# An antibody Fv against a DUF7673 domain-containing protein

The target is a DUF7673 domain-containing protein from Pseudomonadota.

Target sequence: MNVVQIPRRAGTSGINDGQRAALERLITIAKGGSGQCERVADFLLAWWNGADCGRFDLTSLWGLEPHIAGDIVTVFGLISQLCSYPDRLGYEADFKDIIRVWRPHLAG

Starting Fv, numbered sequentially along each chain: VH: EVQLLESGGGLVQPGGSLRLSCAASGFTFSSYAMSWVRQAPGKGLEWVSAIIGSGSYTYYADSVKGRFTISRDNSKNTLYLQMNSLRAEDTAVYYCAKFTLREHYWGQGTLVTVSS VL: DIQMTQSPSSLSASVGDRVTITCRASQSISSVLNWYQQKPGKAPKLLIYAASRLQSGVPSRFSGSGSGTDFTLTISSLQPEDFATYYCQQAFDSFKYTFGQGTKVEIK

Co-folded model of the target and the binder:
Amino acid sequence: MNVVQIPRRAGTSGINDGQRAALERLITIAKGGSGQCERVADFLLAWWNGADCGRFDLTSLWGLEPHIAGDIVTVFGLISQLCSYPDRLGYEADFKDIIRVWRPHLAG
Amino acid sequence: EVQLLESGGGLVQPGGSLRLSCAASGFTFSSYAMSWVRQAPGKGLEWVSAIIGSGSYTYYADSVKGRFTISRDNSKNTLYLQMNSLRAEDTAVYYCAKFTLREHYWGQGTLVTVSS
Amino acid sequence: DIQMTQSPSSLSASVGDRVTITCRASQSISSVLNWYQQKPGKAPKLLIYAASRLQSGVPSRFSGSGSGTDFTLTISSLQPEDFATYYCQQAFDSFKYTFGQGTKVEIK
């Protein structure tokens, strides 16, 4: 069975403004240097390439500010609705920047 | 290369207001959090405020909360610090900064003097 | 907020001496601590990130150690250009990057 492909911008009904805003907040947070920034990066990179970038420990949510943890929950819901990676949503350059910060051996 | 250029410092009386600006270049400004850090003459570094790339989450040191407002205009690649109800202890060089894990960029600083 | 306490506040040492500066956090910050060098009239320069990782371009005489609440910066053989003030900075608490009060190193 082939993986179902969802077109880029599977329509605004598939990604609402709140979901997009949450994702964009998490992307900017992931590029920071704090411990919370690392946990956010782990989450995003597990979506993009868990095999090479690693998995996300769910209890990491306990070490995040409530509104950042809430954004992760929102984006997790987005991931559950789409069969698309972040580069198909227009965020490839951002995710490469996150890799450069947190997985520099994979930058390249 | 990454460049950060602060402006807007000067002499102001206690209770007054100033707005600092930081012009950023050499990176995708809207994608990165930005910070203000200050240093009183002859004293140590004090983190003041931060804002995430989108502008929607802001953070303040307790010493400035309620008096200072951090903001950004991503269309102009500019970070701002609105300083109200200024006190003598706010006298410092104010640095604009971009912090990631390994890349820490600082501006040259702009001097704010609060005195009668 | 997390408080960072440095010791000593100042010291004098000779070229070639081993110098040790300590930093204590008011709560555990894991290994999410940075060390900076600041020379008079200059912006701070990052030396060590993640407690022990040497920044690119920083001489190998600088090293950092510690985790939890107690951290150490060591200069193995002090050089004339190491006259500066040194700061620790926690980066554990989101974007609230609090600094220690500084340690001034004077060369005899």

Every structure and every effect on binding described here is computed, not measured.

## CDR-L3 and the edges of the VH footprint

The first variant pairs VH T100V with VL F95I. VH Thr100, in CDR-H3, only grazes target Lys31, Gly32 and Gly33, while VL Phe95, in CDR-L3, rests against target Ile29 and Cys37. The predicted outcome for binding is a decline, and the starting design remains the running best. The variant cannot be placed reliably on the target. Isoleucine may cover that hydrophobic patch less well than a flat ring, but the two substitutions cannot be judged separately.

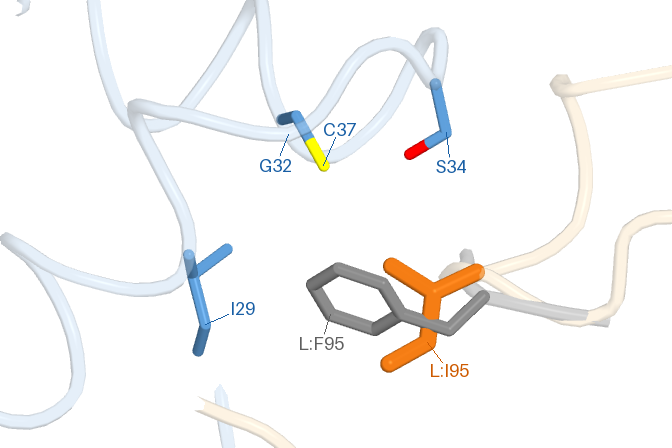
VL F95I laid onto the earlier design's pose, with the old side chain gray, the new one orange, and target Ile29, Gly32, Ser34 and Cys37 blue. Only one of the repeated predictions is pictured each time, with dashes for its possible hydrogen bonds; a bond that most other predictions lack is treated as absent in the text.

Next come VH S30L and VH F99N. VH Ser30, in CDR-H1, brushes target Thr28, and VH Phe99, in CDR-H3, just reaches target Lys31, Gly32 and Gly33. As a result of the pair, predicted affinity is lost, and neither is kept. No dependable pose emerges, and such faint original contacts explain little. The phenylalanine might support the shape of its own loop, though the leucine could also be responsible.

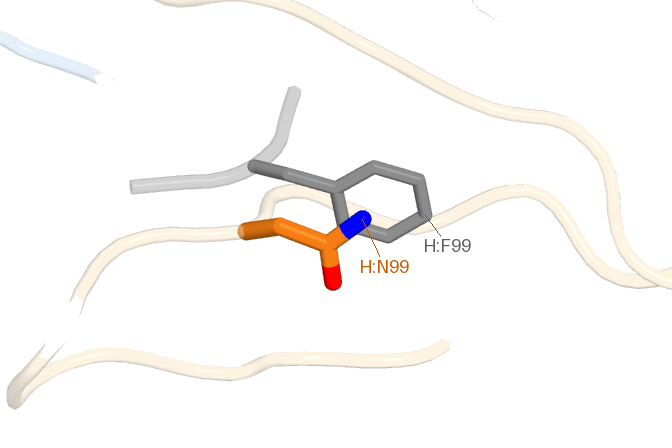
VH F99N, with no target residue close enough to be drawn.

VL A91L enlarges a CDR-L3 residue whose backbone hydrogen-bonds to the backbone of target Gly35. For this substitution, computed binding is lower, so the running best stands. The binding geometry is left uncertain. Either side chain is compatible in principle with a main-chain bond, so that contact does not explain why leucine fares worse in this setting.

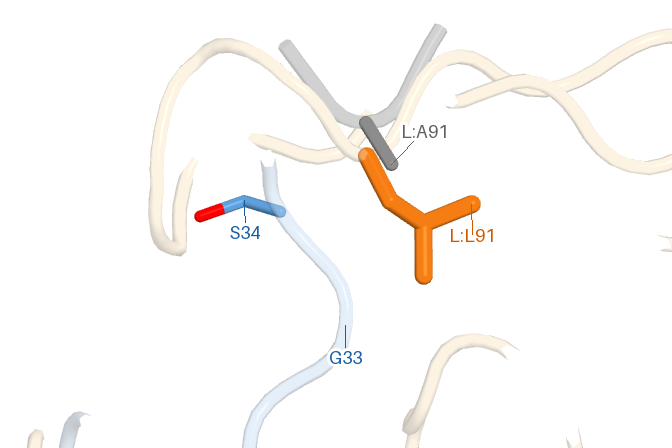
VL A91L laid onto the earlier design's pose, beside target Gly33 and Ser34.

## CDR-H2 and CDR-L3 against the target helices

VH Y57T alters a well-connected residue of CDR-H2. VH Tyr57 hydrogen-bonds to target Arg25 and Asp71 and lies against target Arg25, Ile29 and His67. Applied to the starting design, the substitution is predicted to yield a looser binder, and it is set aside. There is no trustworthy pose to inspect, but threonine is probably too short to span the residues that the ring and its hydroxyl connect.

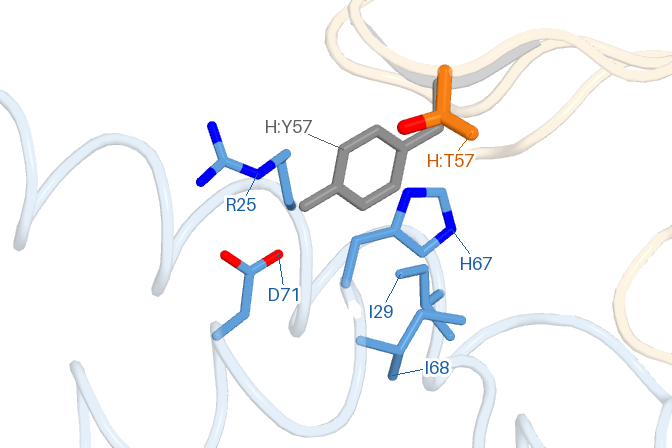
VH Y57T laid onto the earlier design's pose, among target Arg25, Ile29, His67, Ile68 and Asp71.

VL S94A removes a hydroxyl from CDR-L3. VL Ser94 makes a backbone hydrogen bond to target Ser34, leans on target Gln36 and hydrogen-bonds to target Glu65. Under this substitution, modelled affinity moves upward, and the variant becomes the running best. VL Ala94 keeps the contacts with target Ser34 and Gln36 and gives up the bond to Glu65. A polar group must shed water to enter an interface, and this hydrogen bond may not repay that cost.

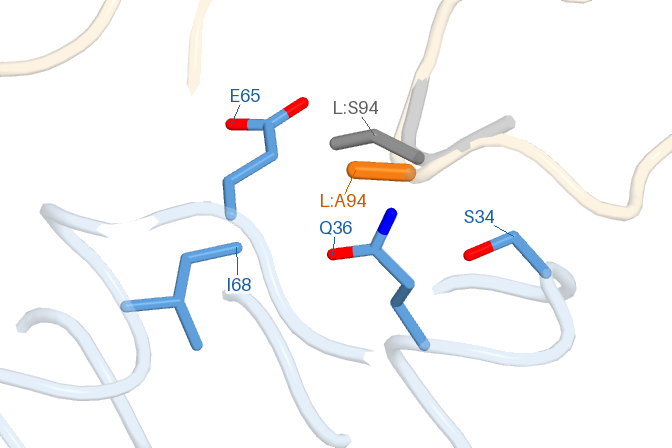
VL S94A with target Ser34, Gln36, Glu65 and Ile68.

On that background, VH Y57Q is combined with VH R102N. VH Tyr57 has its earlier contacts plus a hydrogen bond to the backbone of target His67. VH Arg102, in CDR-H3, bonds to the backbone of target Arg100 and Val101 and sits against that valine. Upon these substitutions, the complex is expected to form far less readily, and both are dropped. The Fv finds no well-defined position. Both new side chains are polar but shorter, so lost reach is plausible at either site.

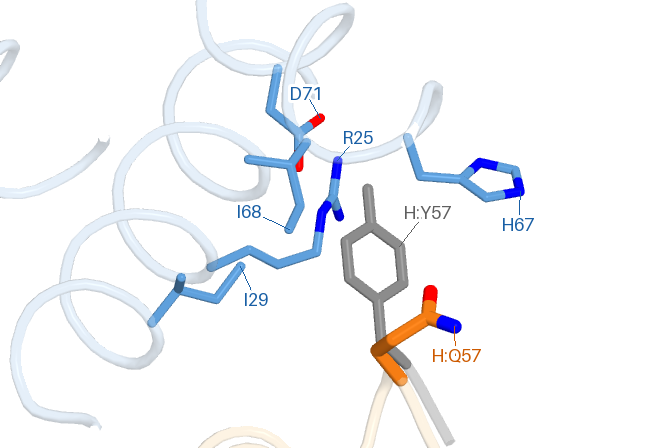
VH Y57Q with target Arg25, Ile29, His67, Ile68 and Asp71.

VH S54T adds a methyl group in CDR-H2, where the serine only skims target Arg25 and Thr28. The predicted outcome for binding is an improvement, and it joins VL S94A in the running best. VH Thr54 settles against target Glu24 and Arg25, and nearby VH Ile52 gains contact with target Ile29. The methyl probably fills a little space along the helix, and the branched side chain may also steady the loop.

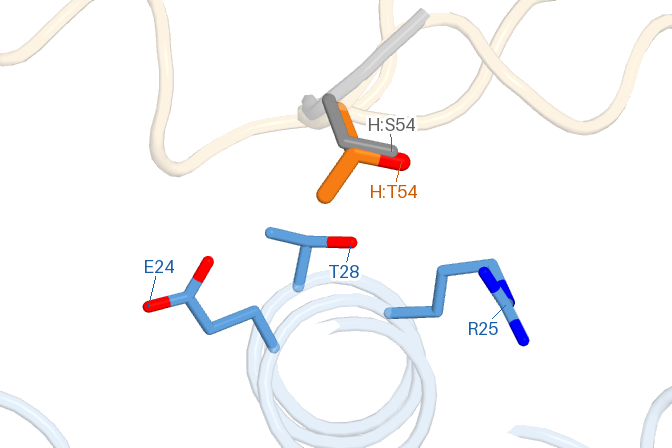
VH S54T beside target Glu24, Arg25 and Thr28.

Further along CDR-H2, VH Y59I replaces a tyrosine that lies against target Glu65 and, in the running best, hydrogen-bonds to target Glu65 and His67. As a result, a great deal of predicted affinity is lost, and the tyrosine stays. No convincing pose is found. Isoleucine has no side-chain donor and less reach, so it presumably makes a poor partner for a carboxylate.

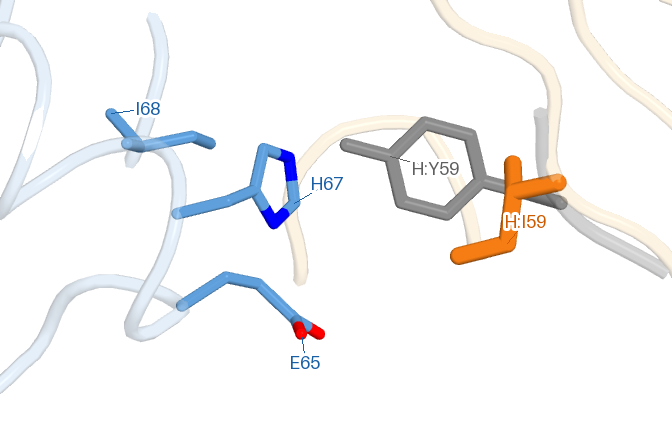
VH Y59I with target Glu65, His67 and Ile68.

VL F95M puts a flexible hydrophobic chain in place of the ring that touches target Ile29 and Cys37. For this variant, modelled binding is lower, and phenylalanine is retained. VL Met95 still meets target Ile29 but no longer Cys37. Hydrophobicity alone seems insufficient here: the breadth of the ring probably matters, which would also fit the earlier variant containing isoleucine.

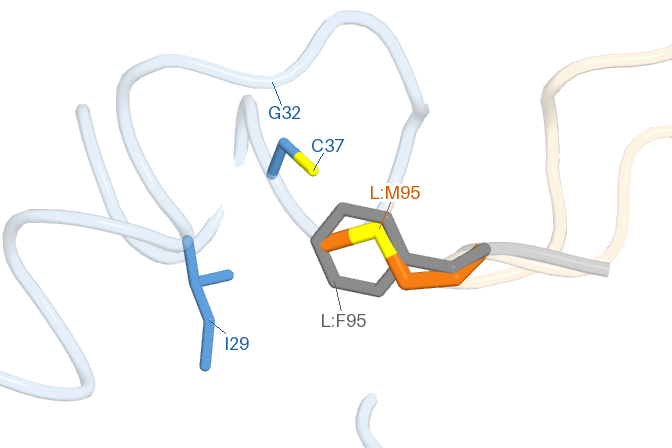
VL F95M with target Ile29, Gly32 and Cys37.

VH Y57Q now appears alone, replacing the tyrosine that links target Arg25, Ile29, His67 and Asp71. Applied to the running best, it yields a much looser binder in the prediction and is not carried forward. VH Gln57 keeps only the packing against target His67, and VH Ile52 loses contact with target Ile29. This substitution is therefore damaging without VH R102N. An amide apparently cannot stand in for a hydroxyl held at the end of a rigid ring.

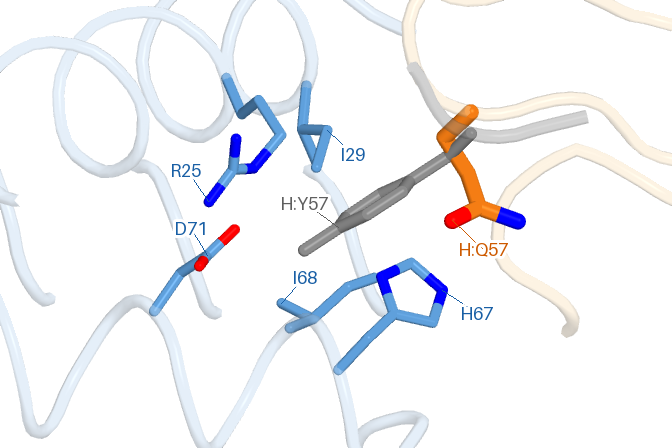
VH Y57Q among target Arg25, Ile29, His67, Ile68 and Asp71.

VH Y57T returns, this time alongside VL Ala94 and VH Thr54, with the same tyrosine contacts at stake. Under this substitution, computed affinity moves downward, and the running best is unchanged. VH Thr57 touches only target His67, and VH Ile52 again parts from target Ile29, suggesting that the tyrosine also helps seat its neighbour. The contacts do not explain why threonine costs less than glutamine.

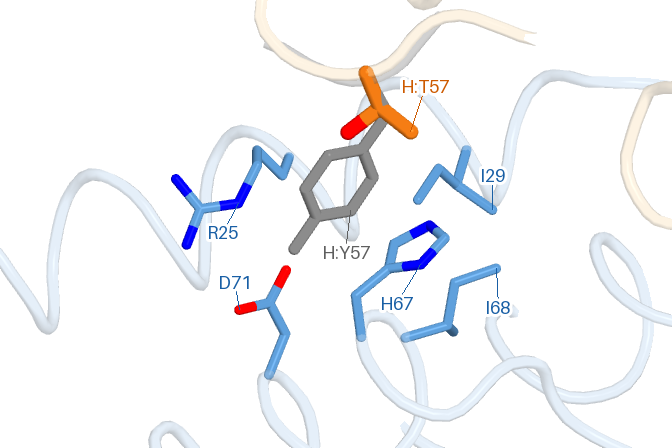
VH Y57T with target Arg25, Ile29, His67, Ile68 and Asp71.

## CDR-L3 along target Ser34 to Gln36

VL A91L is now paired with VL F92I. VL Ala91 makes its main-chain bond to target Gly35, while VL Phe92 has only glancing contact with target Ser34, Gly35 and Gln36. Upon the two substitutions, the complex is predicted to form more readily, and both enter the running best. VL Leu91 keeps the backbone bond and adds packing against target Ser34, whereas VL Ile92 stays at the fringe of target Gly35 and Gln36.

It is tempting to credit the leucine, but A91L alone lowers predicted binding in the starting design. VL Ile92 may help the loop accommodate it, or VL S94A and VH S54T may have changed its setting. No variant tests F92I alone, so the gain belongs to the pair on this background.

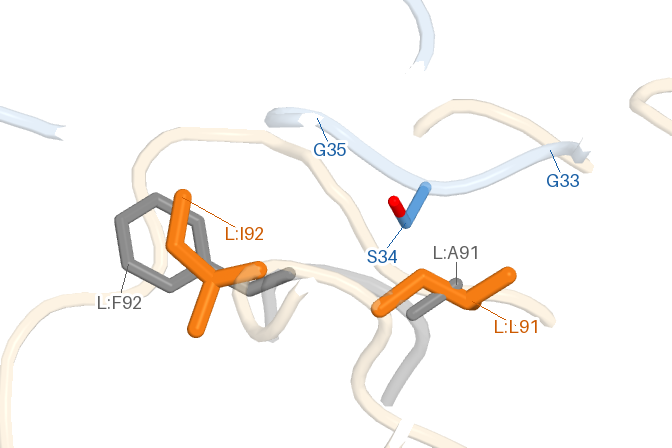
VL A91L and VL F92I beside target Gly33, Ser34 and Gly35.

VL A94T introduces a hydroxyl and a branch where alanine bonds through its backbone to target Ser34 and rests on target Gln36. The predicted outcome for binding is a steep decline, so alanine stays. VL Thr94 keeps those contacts and even adds hydrogen bonds to target Gln36 and Glu65, but VL Val32, in CDR-L1, loses its contact with target Gly35. The extra bulk may shift the neighbouring loops, and burying a hydroxyl may again be costly. Serine and threonine both bond to target Glu65, yet both fare worse than alanine.

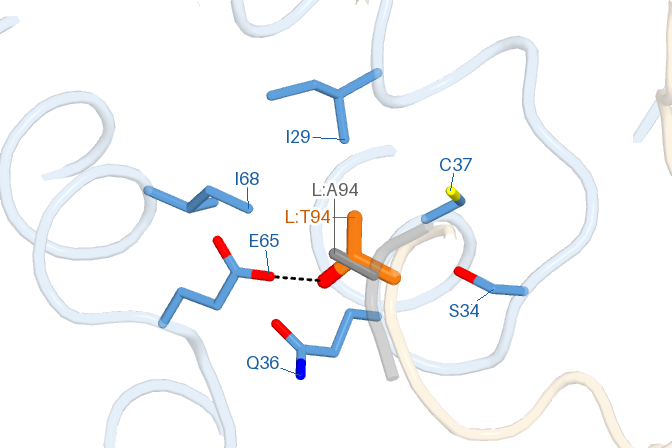
VL A94T among target Ile29, Ser34, Gln36, Cys37, Glu65 and Ile68.

## The aromatic contacts and the CDR-H1 rim

VH Y59K places a positive charge where the tyrosine lies against target Glu65 and hydrogen-bonds to it. As a result, much of the computed affinity is lost, and the substitution is discarded. A salt bridge looks plausible on paper, but the variant has no reliable pose to support one. Taken with the isoleucine result, this suggests that the site favors a ring and a hydrogen-bond donor together.

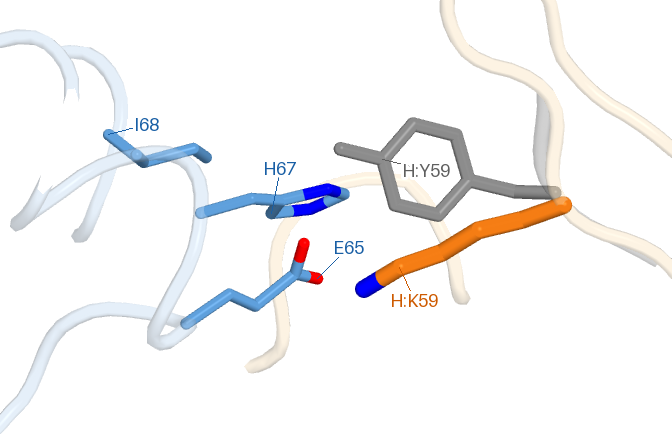
VH Y59K laid onto the earlier design's pose, near target Glu65, His67 and Ile68.

VH S30N changes the CDR-H1 serine that lightly brushes target Thr28. For this substitution, predicted binding is about steady, and the running best keeps its serine. VH Asn30 makes no persistent contact with the target. The position probably faces mostly solvent, where one small polar residue serves about as well as another.

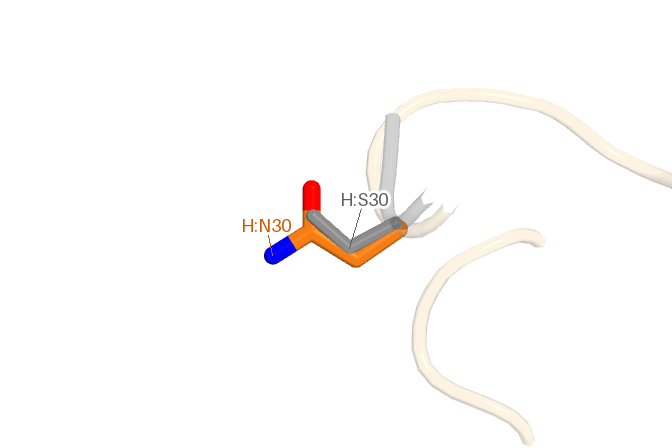
VH S30N, with no target residue near enough to be drawn.

VH Y57K replaces the tyrosine that bonds to target Arg25, Asp71 and the His67 backbone while covering target Ile29. Applied to the running best, it is expected to yield a far looser binder, and it is not adopted. The arrangement of the complex is uncertain. Lysine could in principle pair with target Asp71, but it lacks the ring and would bring a positive charge close to target Arg25, either of which may count against it.

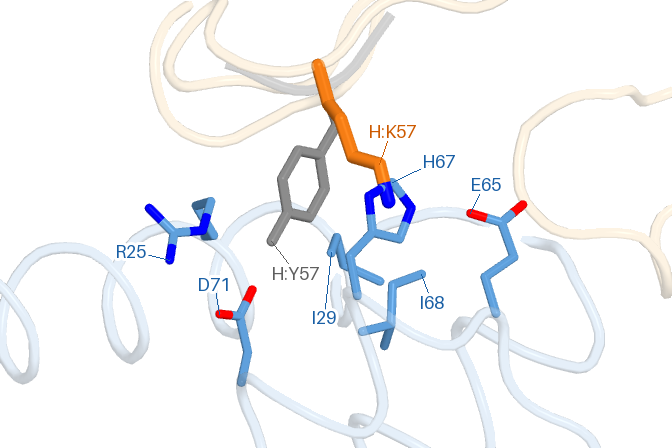
VH Y57K laid onto the earlier design's pose, among target Arg25, Ile29, Glu65, His67, Ile68 and Asp71.

VH Y57D comes with VL F95Y. The first puts an acid into that same network around target Arg25 and Asp71, and the second adds a hydroxyl to the ring against target Ile29 and Cys37. Upon these substitutions, the modelled complex forms far less readily, and neither is kept. No pose can be assigned with confidence. Aspartate may be too short and repelled by target Asp71, and the hydroxyl may suit a nonpolar patch poorly, but their shares cannot be separated.

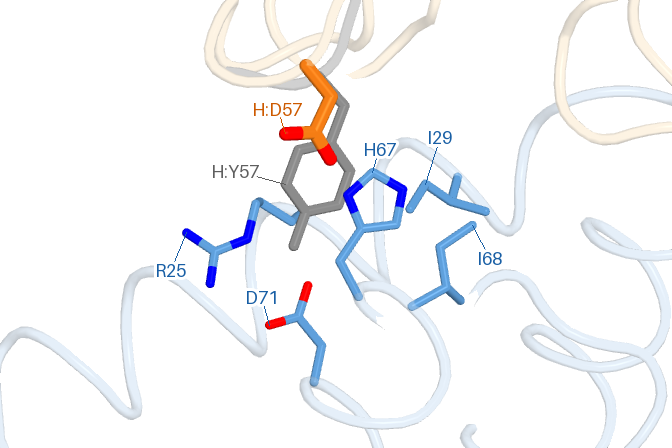
VH Y57D laid onto the earlier design's pose, with target Arg25, Ile29, His67, Ile68 and Asp71.

## The interface as a whole

The best design overall carries VH S54T with VL A91L, F92I and S94A. Its predicted binding is far better than that of the starting design, and its interface is modelled with confidence.

Final Fv: VH: EVQLLESGGGLVQPGGSLRLSCAASGFTFSSYAMSWVRQAPGKGLEWVSAIIGTGSYTYYADSVKGRFTISRDNSKNTLYLQMNSLRAEDTAVYYCAKFTLREHYWGQGTLVTVSS VL: DIQMTQSPSSLSASVGDRVTITCRASQSISSVLNWYQQKPGKAPKLLIYAASRLQSGVPSRFSGSGSGTDFTLTISSLQPEDFATYYCQQLIDAFKYTFGQGTKVEIK

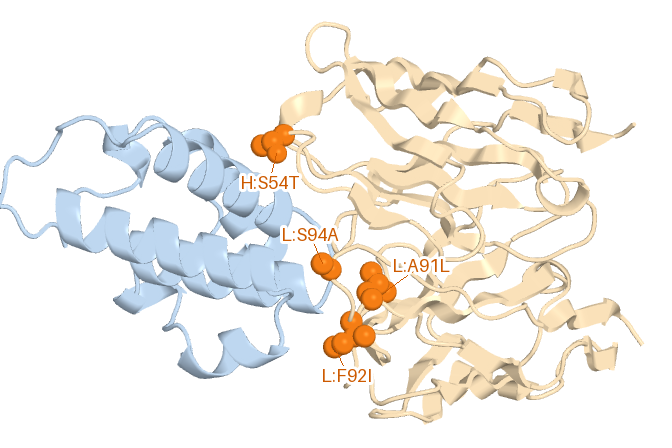
The whole final complex, with the target pale blue, the binder pale orange and the side chains that differ from the start as orange spheres.

The predictions favor a binder built around aromatic anchors. VH Tyr57 bridges target Arg25, Ile29, His67 and Asp71, VH Tyr59 meets target Glu65, and VL Phe95 covers target Ile29 and Cys37. Every variant that replaces one of them is predicted to bind less well. In CDR-H3, VH Leu101 lies against target Trp102 and VH Arg102 bonds to the backbone of target Arg100 and Val101, although no variant isolates either contribution.

Around those anchors, the predictions favor modest adjustments of fit: threonine at VH 54 against target Glu24 and Arg25, a small nonpolar alanine at VL 94, and leucine and isoleucine taken together at VL 91 and 92. These preserve the backbone hydrogen bonds from CDR-L3 to target Ser34 and Gly35. VH 30 accepts serine or asparagine about equally. The things to avoid are trading an anchoring ring for an aliphatic, short polar or charged side chain, even beside an opposite charge, and placing a hydroxyl at VL 94 for the sake of extra hydrogen bonds.